Side-chain edits in a nanobody directed at a Flavobacterium nuclear transport factor 2 family protein

The site on this nuclear transport factor 2 family protein from Flavobacterium mixes aromatic and aliphatic side chains with charged and polar ones, spread over strands, helical surface and loops. A binder has to cover the nonpolar patches while leaving the neighbouring polar groups with either a partner or access to water.

Target sequence, which may be one domain of the protein: MKIKTVCADKMILQSISESSVKGNKLSNESAAEFYKSIATIPSTMKFQEKILSYNIQIDGTMAHVWTPYEFYLNDKLSHTGVNTFTLFKEKDSWKIIYLIDTRRK

Starting nanobody (VHH) sequence: EVQLLESGGGLVQPGGSLRLSCAASGRTSSLYRMAWFRQAPGKERELVSEIWLNGTIRYADSVKGRFTISRDNSKNTLYLQMNSLKPEDTAVYYCNAGELGPFTVLRYWGQGTLVTVSS

Backbone model:
């Protein structure tokens, strides 16, 4: 599983849910909780992220990546949004230290 | 945002039946899993049953053969048919839903509905 190899030990994960009815909400999750949740998904269930584009800015050992995305469940569009990644170059590898995304239908 | 609203709880005698409902509203097409949990007085909240988007269903051993989970996607409603109820089924029953994303799972809970099984 390559996610663990590209994520920092103290990585912060957040998600913004936008709603015209109830307003916007910011949610937090630990990497450990996310990994546990993925592990419980039935093996016959499909999910896929489709990255639409990449915008990358680099300053020394810091990088910021902006990726509009589509997320699919069982080959049907579930939601869209944008991922933002902040990465830190530790020794010879880039590690994600912060991720926040948006989710909208 | 997803909102969950349970109904159908009440007082019933041992051996009786109840049907719980959970109406989901909002971004319901993104839900990959819905579930019923329950919490009896003085106990931790425990999973009763779950249903996944692909149709996979799981039950706690204590309710197998007596409870049936189902989902009506056209109404965005989750059901729990509870038959052969026992006093130990007395608890607040909670609807739960998960929304999977690329890197996070958003989790939603209803307010709960009380089921009391007593003679």
């Amino acid at each position: 599983m390559k996610i663990k190899t590209v994520c920092a030990d103290k990585m912060i994960l957040q998600s913004i849910s936008e709603s015209s009815v109830k307003g916007n909400k910011l949610s937090n999750e630990s990497a450990a909780e996310f990994y546990k949740s993925i592990a419980t998904i039935p093996s016959t269930m499909k999910f896929q992220e489709k990255i639409l584009s990449y915008n990358i800015q680099i300053d020394g050992t810091m990088a910021h990546v902006w990726t509009p995305y589509e997320f699919y469940l069982n080959d049907k569009l579930s939601h869209t949004g944008v991922n933002t990644f902040t990465l830190f170059k530790e020794k010879d590898s880039w590690k994600i230290i912060y991720l926040i995304d948006t989710r909208r239908k | 945002e997803v909102q969950l609203l349970e109904s159908g709880g009440g007082l019933v005698q041992p051996g009786g039946s109840l049907r719980l409902s959970c109406a989901a509203s909002g971004r319901t097409s993104s839900l990959y899993r819905m579930a019923w949990f329950r919490q009896a007085p003085g106990k931790e909240r425990e999973l009763v049953s779950e249903i996944w988007l692909n149709g996979t269903i799981r039950y706690a051993d204590s309710v197998k053969g007596r409870f049936t989970i189902s989902r009506d996607n056209s109404k965005n409603t989750l059901y729990l048919q509870m038959n052969s109820l026992k006093p130990e089924d007395t608890a607040v029953y909670y609807c739960n839903a998960g929304e999977l994303g690329p890197f996070t799972v958003l989790r939603y809970w209803g307010q709960g509905t009380l089921v009391t099984v007593s003679s």

Residues are numbered sequentially along each chain, without an antibody numbering scheme. All structures and effects on binding described here are computed, and none has been measured.

In the starting model, the binder's CDR3 lies against the target's strands and nearby helical residues, CDR2 covers the target's Thr40 to Met45, and CDR1 reaches the target's Ser17 and Lys105. Each candidate is compared with the parent, meaning the best design up to that point.

With R27N in CDR1, predicted affinity is higher. Arg27 hydrogen-bonds to the target's Ser17 and rests against its Lys105, whereas Asn27 gives up Ser17 and adds a backbone hydrogen bond to Lys105. That lysine also exchanges a hydrogen bond with the binder's Ser29 for one with Ser30, and gains a salt bridge with the binder's Glu99. Removing a positive charge beside it plausibly helps. This candidate becomes the parent.

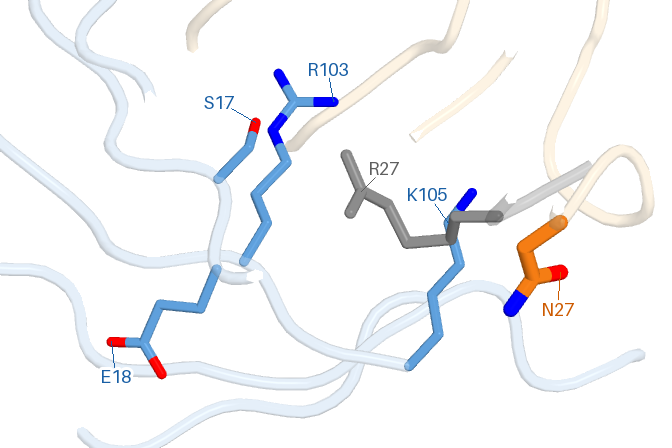
R27N near the target's Ser17 and Lys105, with the old side chain in gray, the new one in orange and target residues in blue. Dashes in these pictures mark polar contacts in a single prediction; some don't hold up in repeat predictions, and the text doesn't count them.

G101M, in CDR3, weakens the modelled interaction. Gly101 only grazes the target's Phe34, Phe71, His79 and Arg103, and methionine settles against the last two. However, the binder's Glu99 loses its backbone hydrogen bond to Arg103, and both Glu99 and Ser30 lose their polar links to the target's Lys105. The new packing apparently does not repay these losses.

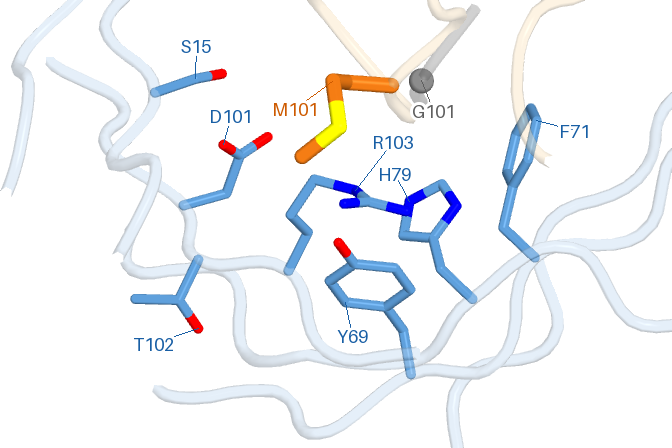
G101M with the target's Phe71, His79 and Arg103.

Computed binding falls sharply with V105Y. In the parent, this CDR3 valine sits against the target's Phe34 and makes a backbone hydrogen bond to its Glu29. The tyrosine candidate cannot be placed reliably on the target, so its contacts are unknown, but a large ring may not fit where a compact side chain does.

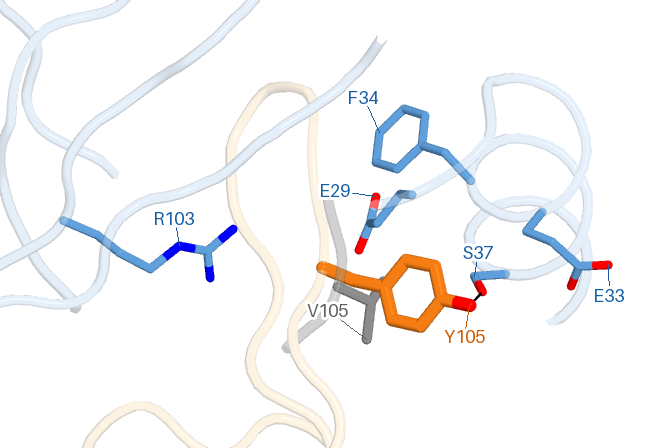
V105Y with the target's Glu29, Phe34 and Ser37.

For G101A, predicted affinity is lower. Alanine skims the same target residues as glycine, yet the binder's Glu99 again loses its bonds to the target's Arg103 and Lys105, and the binder's Trp52 leaves the target's Met45. That a methyl group has this effect suggests that the loop benefits from the backbone freedom of glycine.

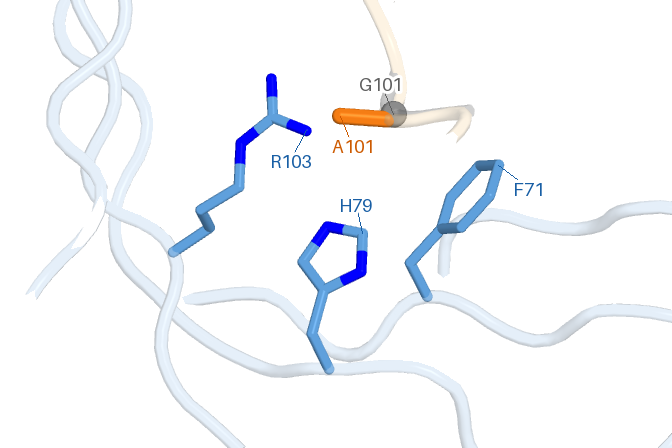
G101A with the target's Phe71, His79 and Arg103.

The modelled interaction becomes much weaker with L106G. This CDR3 leucine lies along the target's Arg103, and without its side chain no dependable binding arrangement emerges. Glycine removes nonpolar cover from the arginine and may also loosen the loop, and these possibilities cannot be separated here.

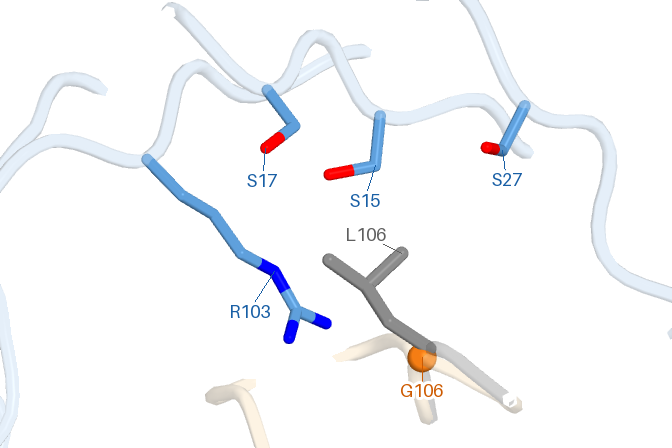
L106G with the target's Ser15, Ser17 and Arg103.

T104L brings computed binding down. The CDR3 threonine touches the target's Leu13, Ser15 and Glu29 and hydrogen-bonds to its Arg103 through both backbone and side chain. Leucine reaches the target's Gln14 and Asn28 as well and keeps the backbone bond, but it has no hydroxyl. In these largely polar surroundings, the side-chain hydrogen bond seems to be worth more than wider contact.

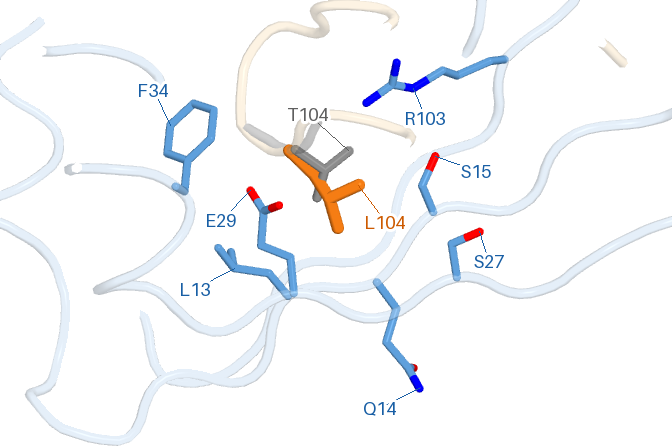
T104L with the target's Leu13, Ser15, Glu29 and Arg103.

S30K, in CDR1, leaves predicted affinity about the same. Ser30 contacts the target's Ser78 and hydrogen-bonds to its Lys105, while Lys30 only brushes the target's Leu73 and Ser78. The salt bridge from the binder's Glu99 to Lys105 also disappears, so these links to the lysine look dispensable, and their loss probably does not explain the earlier results at position 101. The parent is retained.

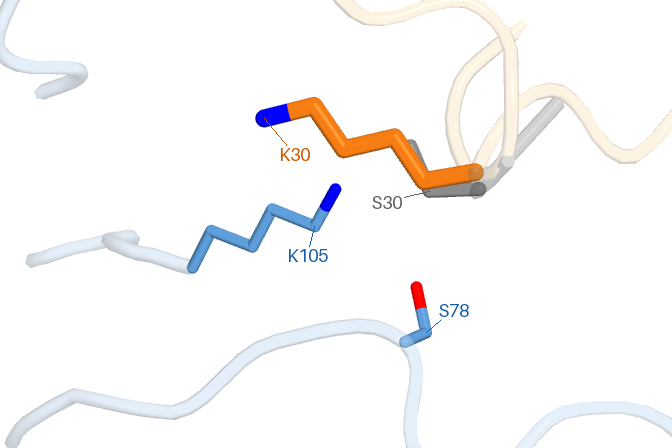
S30K with the target's Ser78 and Lys105.

With G101I, computed binding drops steeply. Where glycine lies lightly against the target's Phe71, His79 and Arg103, isoleucine leaves the complex without a trustworthy model. A side chain that branches next to the backbone may be particularly hard for this part of CDR3 to accommodate.

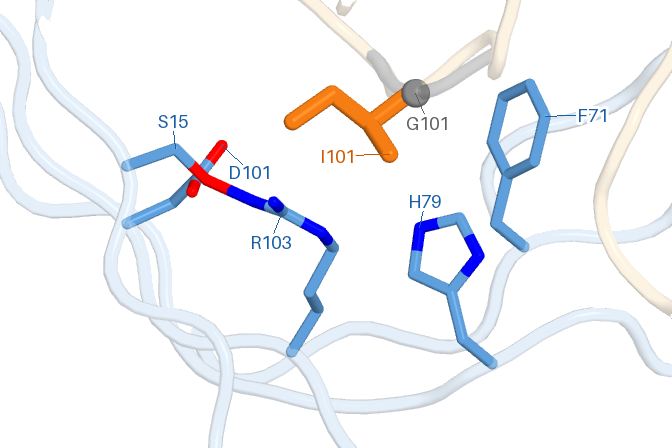
G101I with the target's Phe71, His79 and Arg103.

W52F, in CDR2, strengthens the modelled interaction. Trp52 covers the target's Thr40, Ile41, Pro42 and Met45, whereas Phe52 in this model keeps only Thr40 and Pro42. The smaller ring may sit more comfortably on this surface, although the contacts alone do not explain the gain. The edit is carried forward, making R27N/W52F the parent.

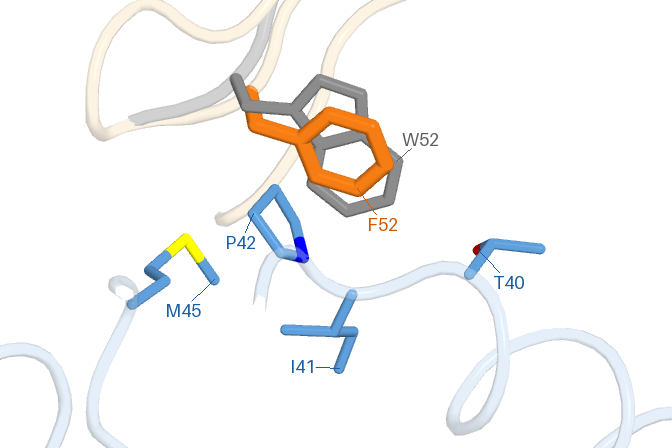
W52F with the target's Thr40, Ile41, Pro42 and Met45.

Predicted affinity is essentially unchanged by G101R. Unlike glycine, arginine packs against the target's His79 and Arg103, hydrogen-bonds to the backbone of its Ile16 and forms a salt bridge with its Asp101. The binder's Glu99 again loses its bonds to Arg103 and Lys105, and the binder's Ser30 switches from Lys105 to Arg103. There is evidently room for a long, flexible side chain, and its polar partners may offset the cost of replacing glycine. The edit is not kept.

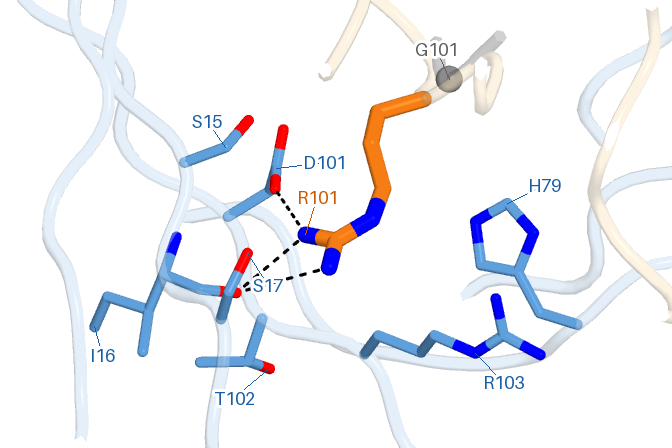
G101R with the target's Ile16, His79, Asp101 and Arg103.

N54D, in CDR2, makes no appreciable difference to computed binding. Aspartate preserves the asparagine's hydrogen bond to the target's Thr44 and its contact with Met45, and adds contact with Pro42, while the binder's Tyr32 slips off Met45. Both side chains can accept a hydrogen bond, which may be all that is needed here. Asn54 stays.

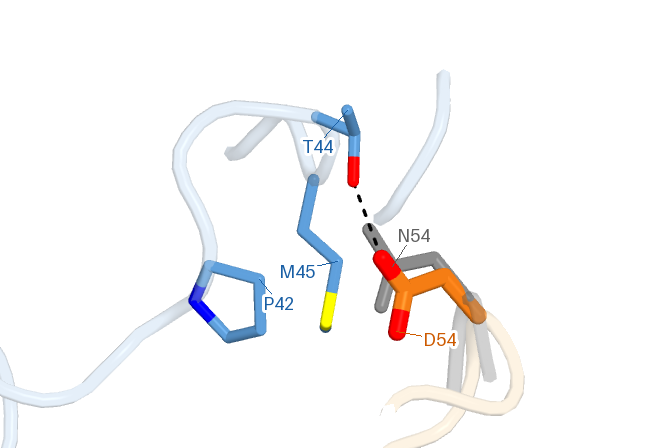
N54D with the target's Pro42, Thr44 and Met45.

The modelled interaction holds roughly level with L53K, also in CDR2. Leu53 packs against the target's Leu73, whereas lysine makes only glancing contact with Leu73 and Met45, and the binder's Tyr32 again leaves Met45. This packing therefore appears to contribute little. The parent is unchanged.

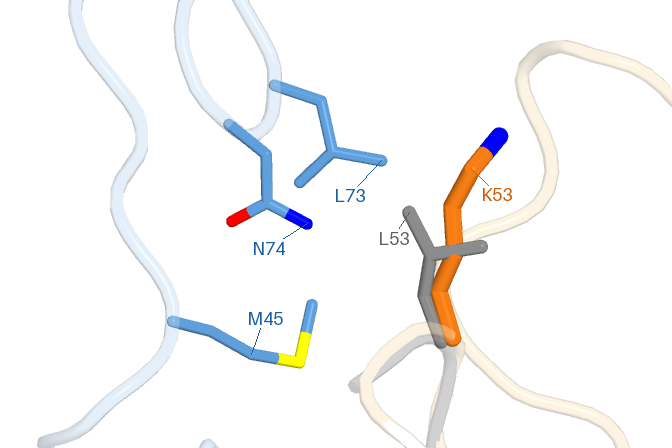
L53K with the target's Met45 and Leu73.

G101W gives a much lower predicted affinity. Tryptophan presses against the target's His79, Arg103 and Lys105, and some new contacts appear elsewhere. However, the binder's Glu99 loses its backbone hydrogen bond and a salt bridge to Arg103, and the binder's Leu100 separates from the target's Ile41. The rigid ring probably displaces CDR3 without offering the polar compensation that arginine does.

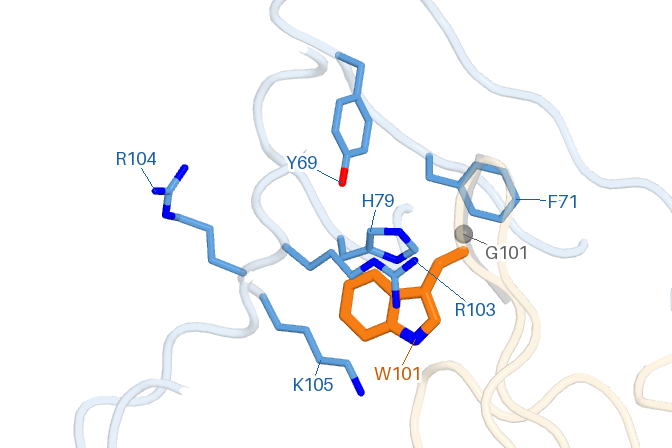
G101W with the target's His79, Arg103 and Lys105.

Computed binding goes down with F52L. Leucine keeps the phenylalanine's contact with the target's Pro42 but trades Thr40 for Met45, and the binder's Tyr32 loses the target's Leu73. Taken with the tryptophan comparison, this suggests that the patch suits a flat aromatic ring of modest size.

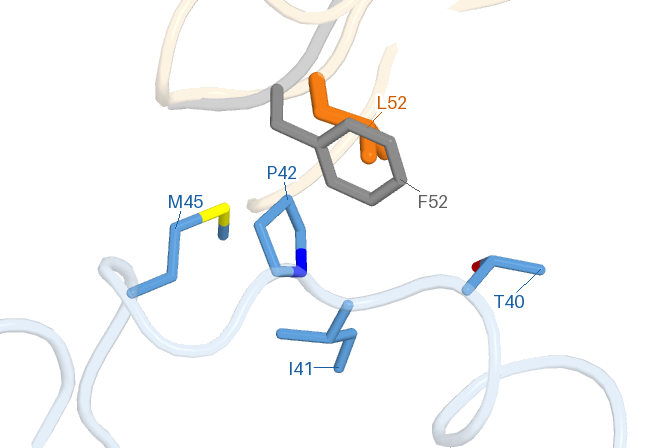
F52L with the target's Thr40, Pro42 and Met45.

For L31Y, in CDR1, computed binding goes up. Leu31 is only marginally in contact with the target's Leu73, and Tyr31 is equally marginal at the target's Lys22. The binder's Asn27 stops packing against the target's Lys105, and its Glu99 loses the salt bridge to the target's Arg103, so the contacts do not account for the improvement. R27N/L31Y/W52F becomes the parent.

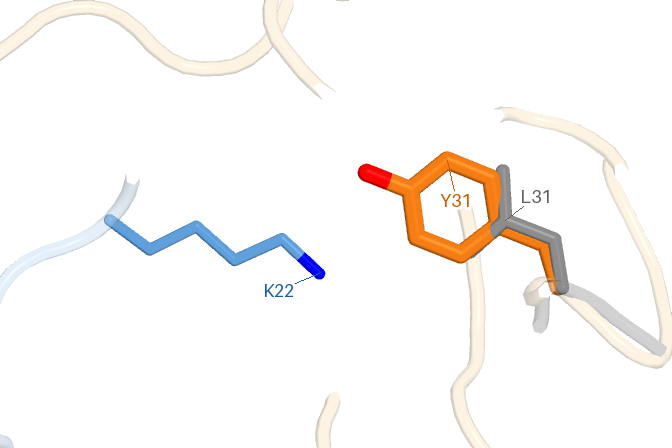
L31Y with the target's Lys22.

L100N makes the modelled interaction far weaker. This CDR3 leucine nests among the target's Ile41, Phe47 and Phe71. Asparagine leaves that cluster and merely grazes the target's His79 and Arg103, while the binder's Tyr32 and Leu53 both lose the target's Met45. A polar amide is a poor match for a hydrophobic cluster, and the wider changes suggest that the leucine anchors the binder.

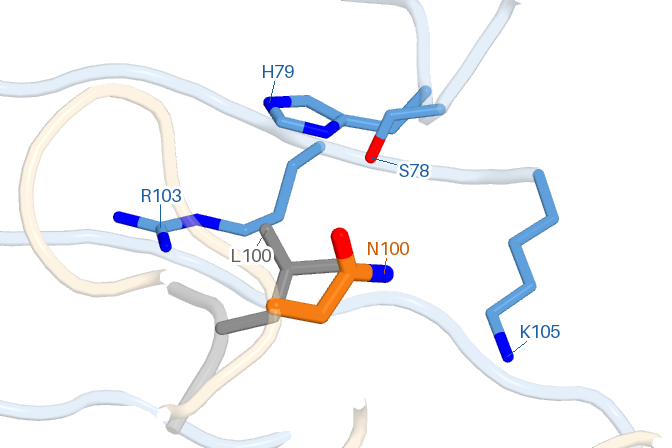
L100N with the target's His79 and Arg103, the old binder being superimposed on the new pose.

Predicted affinity is lower with R107N. The CDR3 arginine forms a salt bridge with the target's Glu29 and hydrogen-bonds to its Ser37 and to the backbone of its Glu33. Asparagine, shorter and uncharged, holds no persistent contact with the target. Gains elsewhere, including a hydrogen bond from the binder's Tyr31 to the target's Lys105, apparently fail to compensate.

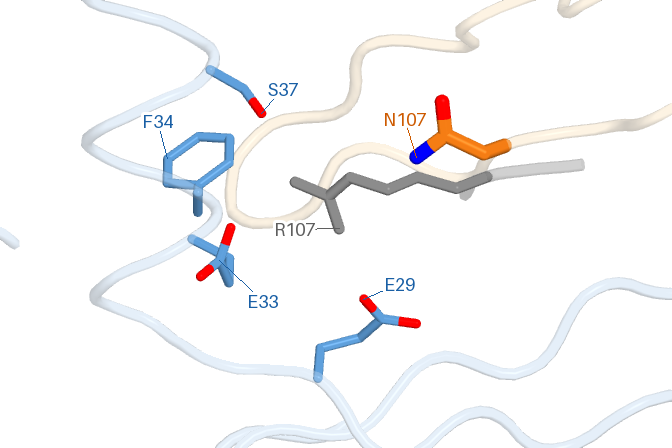
R107N with the target's Glu29, Glu33 and Ser37.

G101I, now made in the R27N/L31Y/W52F parent, again lowers computed binding greatly. The glycine's light contacts once more give way to a complex that cannot be modelled with confidence, so the intervening edits at positions 31 and 52 do not make isoleucine acceptable.

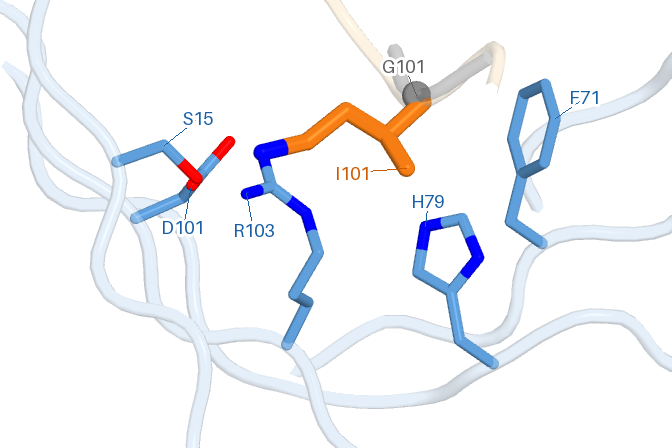
G101I in the later parent, with the target's Phe71, His79 and Arg103.

The best design overall is R27N/L31Y/W52F. Its predicted affinity is much higher than that of the starting nanobody, and its interface is modelled with moderate confidence. In this model the binder's Phe52 also touches the target's Ile41 and Met45, a reminder that individual contacts vary between predictions.

Final sequence: EVQLLESGGGLVQPGGSLRLSCAASGNTSSYYRMAWFRQAPGKERELVSEIFLNGTIRYADSVKGRFTISRDNSKNTLYLQMNSLKPEDTAVYYCNAGELGPFTVLRYWGQGTLVTVSS

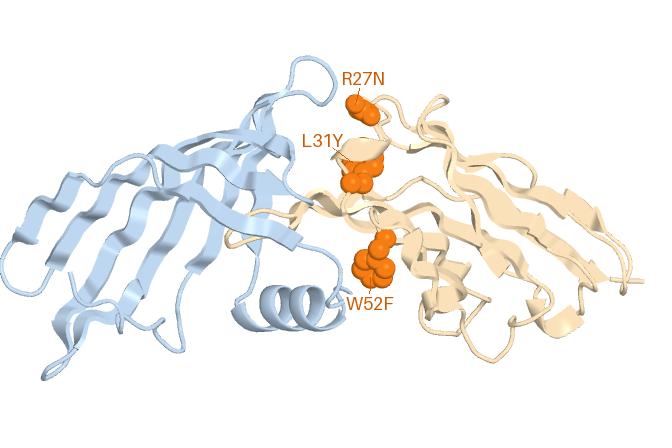
The whole final complex, with the target in pale blue, the binder in pale orange and side chains that differ from the start as orange spheres.

The predictions favor a binder that keeps its CDR3 intact. They call for hydrophobic Leu100 against the target's Ile41, Phe47 and Phe71, compact Val105 against its Phe34, and Leu106 along its Arg103. The binder's Thr104 supplies a hydroxyl for that same arginine, and its Arg107 supplies a long cationic side chain for the target's Glu29 and Ser37. The binder's Pro102 and Phe103 pack against the target's strands but remain untested. At binder position 101 glycine is preferred, and only arginine, which reaches the target's Asp101, matches it.

Outside CDR3, the predictions favor phenylalanine at binder position 52 over the target's Thr40 and Pro42, neutral asparagine at 27 and, for unclear reasons, tyrosine at 31. Positions 30, 53 and 54 tolerate the charged replacements tried. They disfavor nonpolar side chains at 101, especially isoleucine and tryptophan, as well as a polar residue at 100, a large ring at 105, and loss of the hydroxyl at 104, the side chain at 106 or the reach and charge at 107.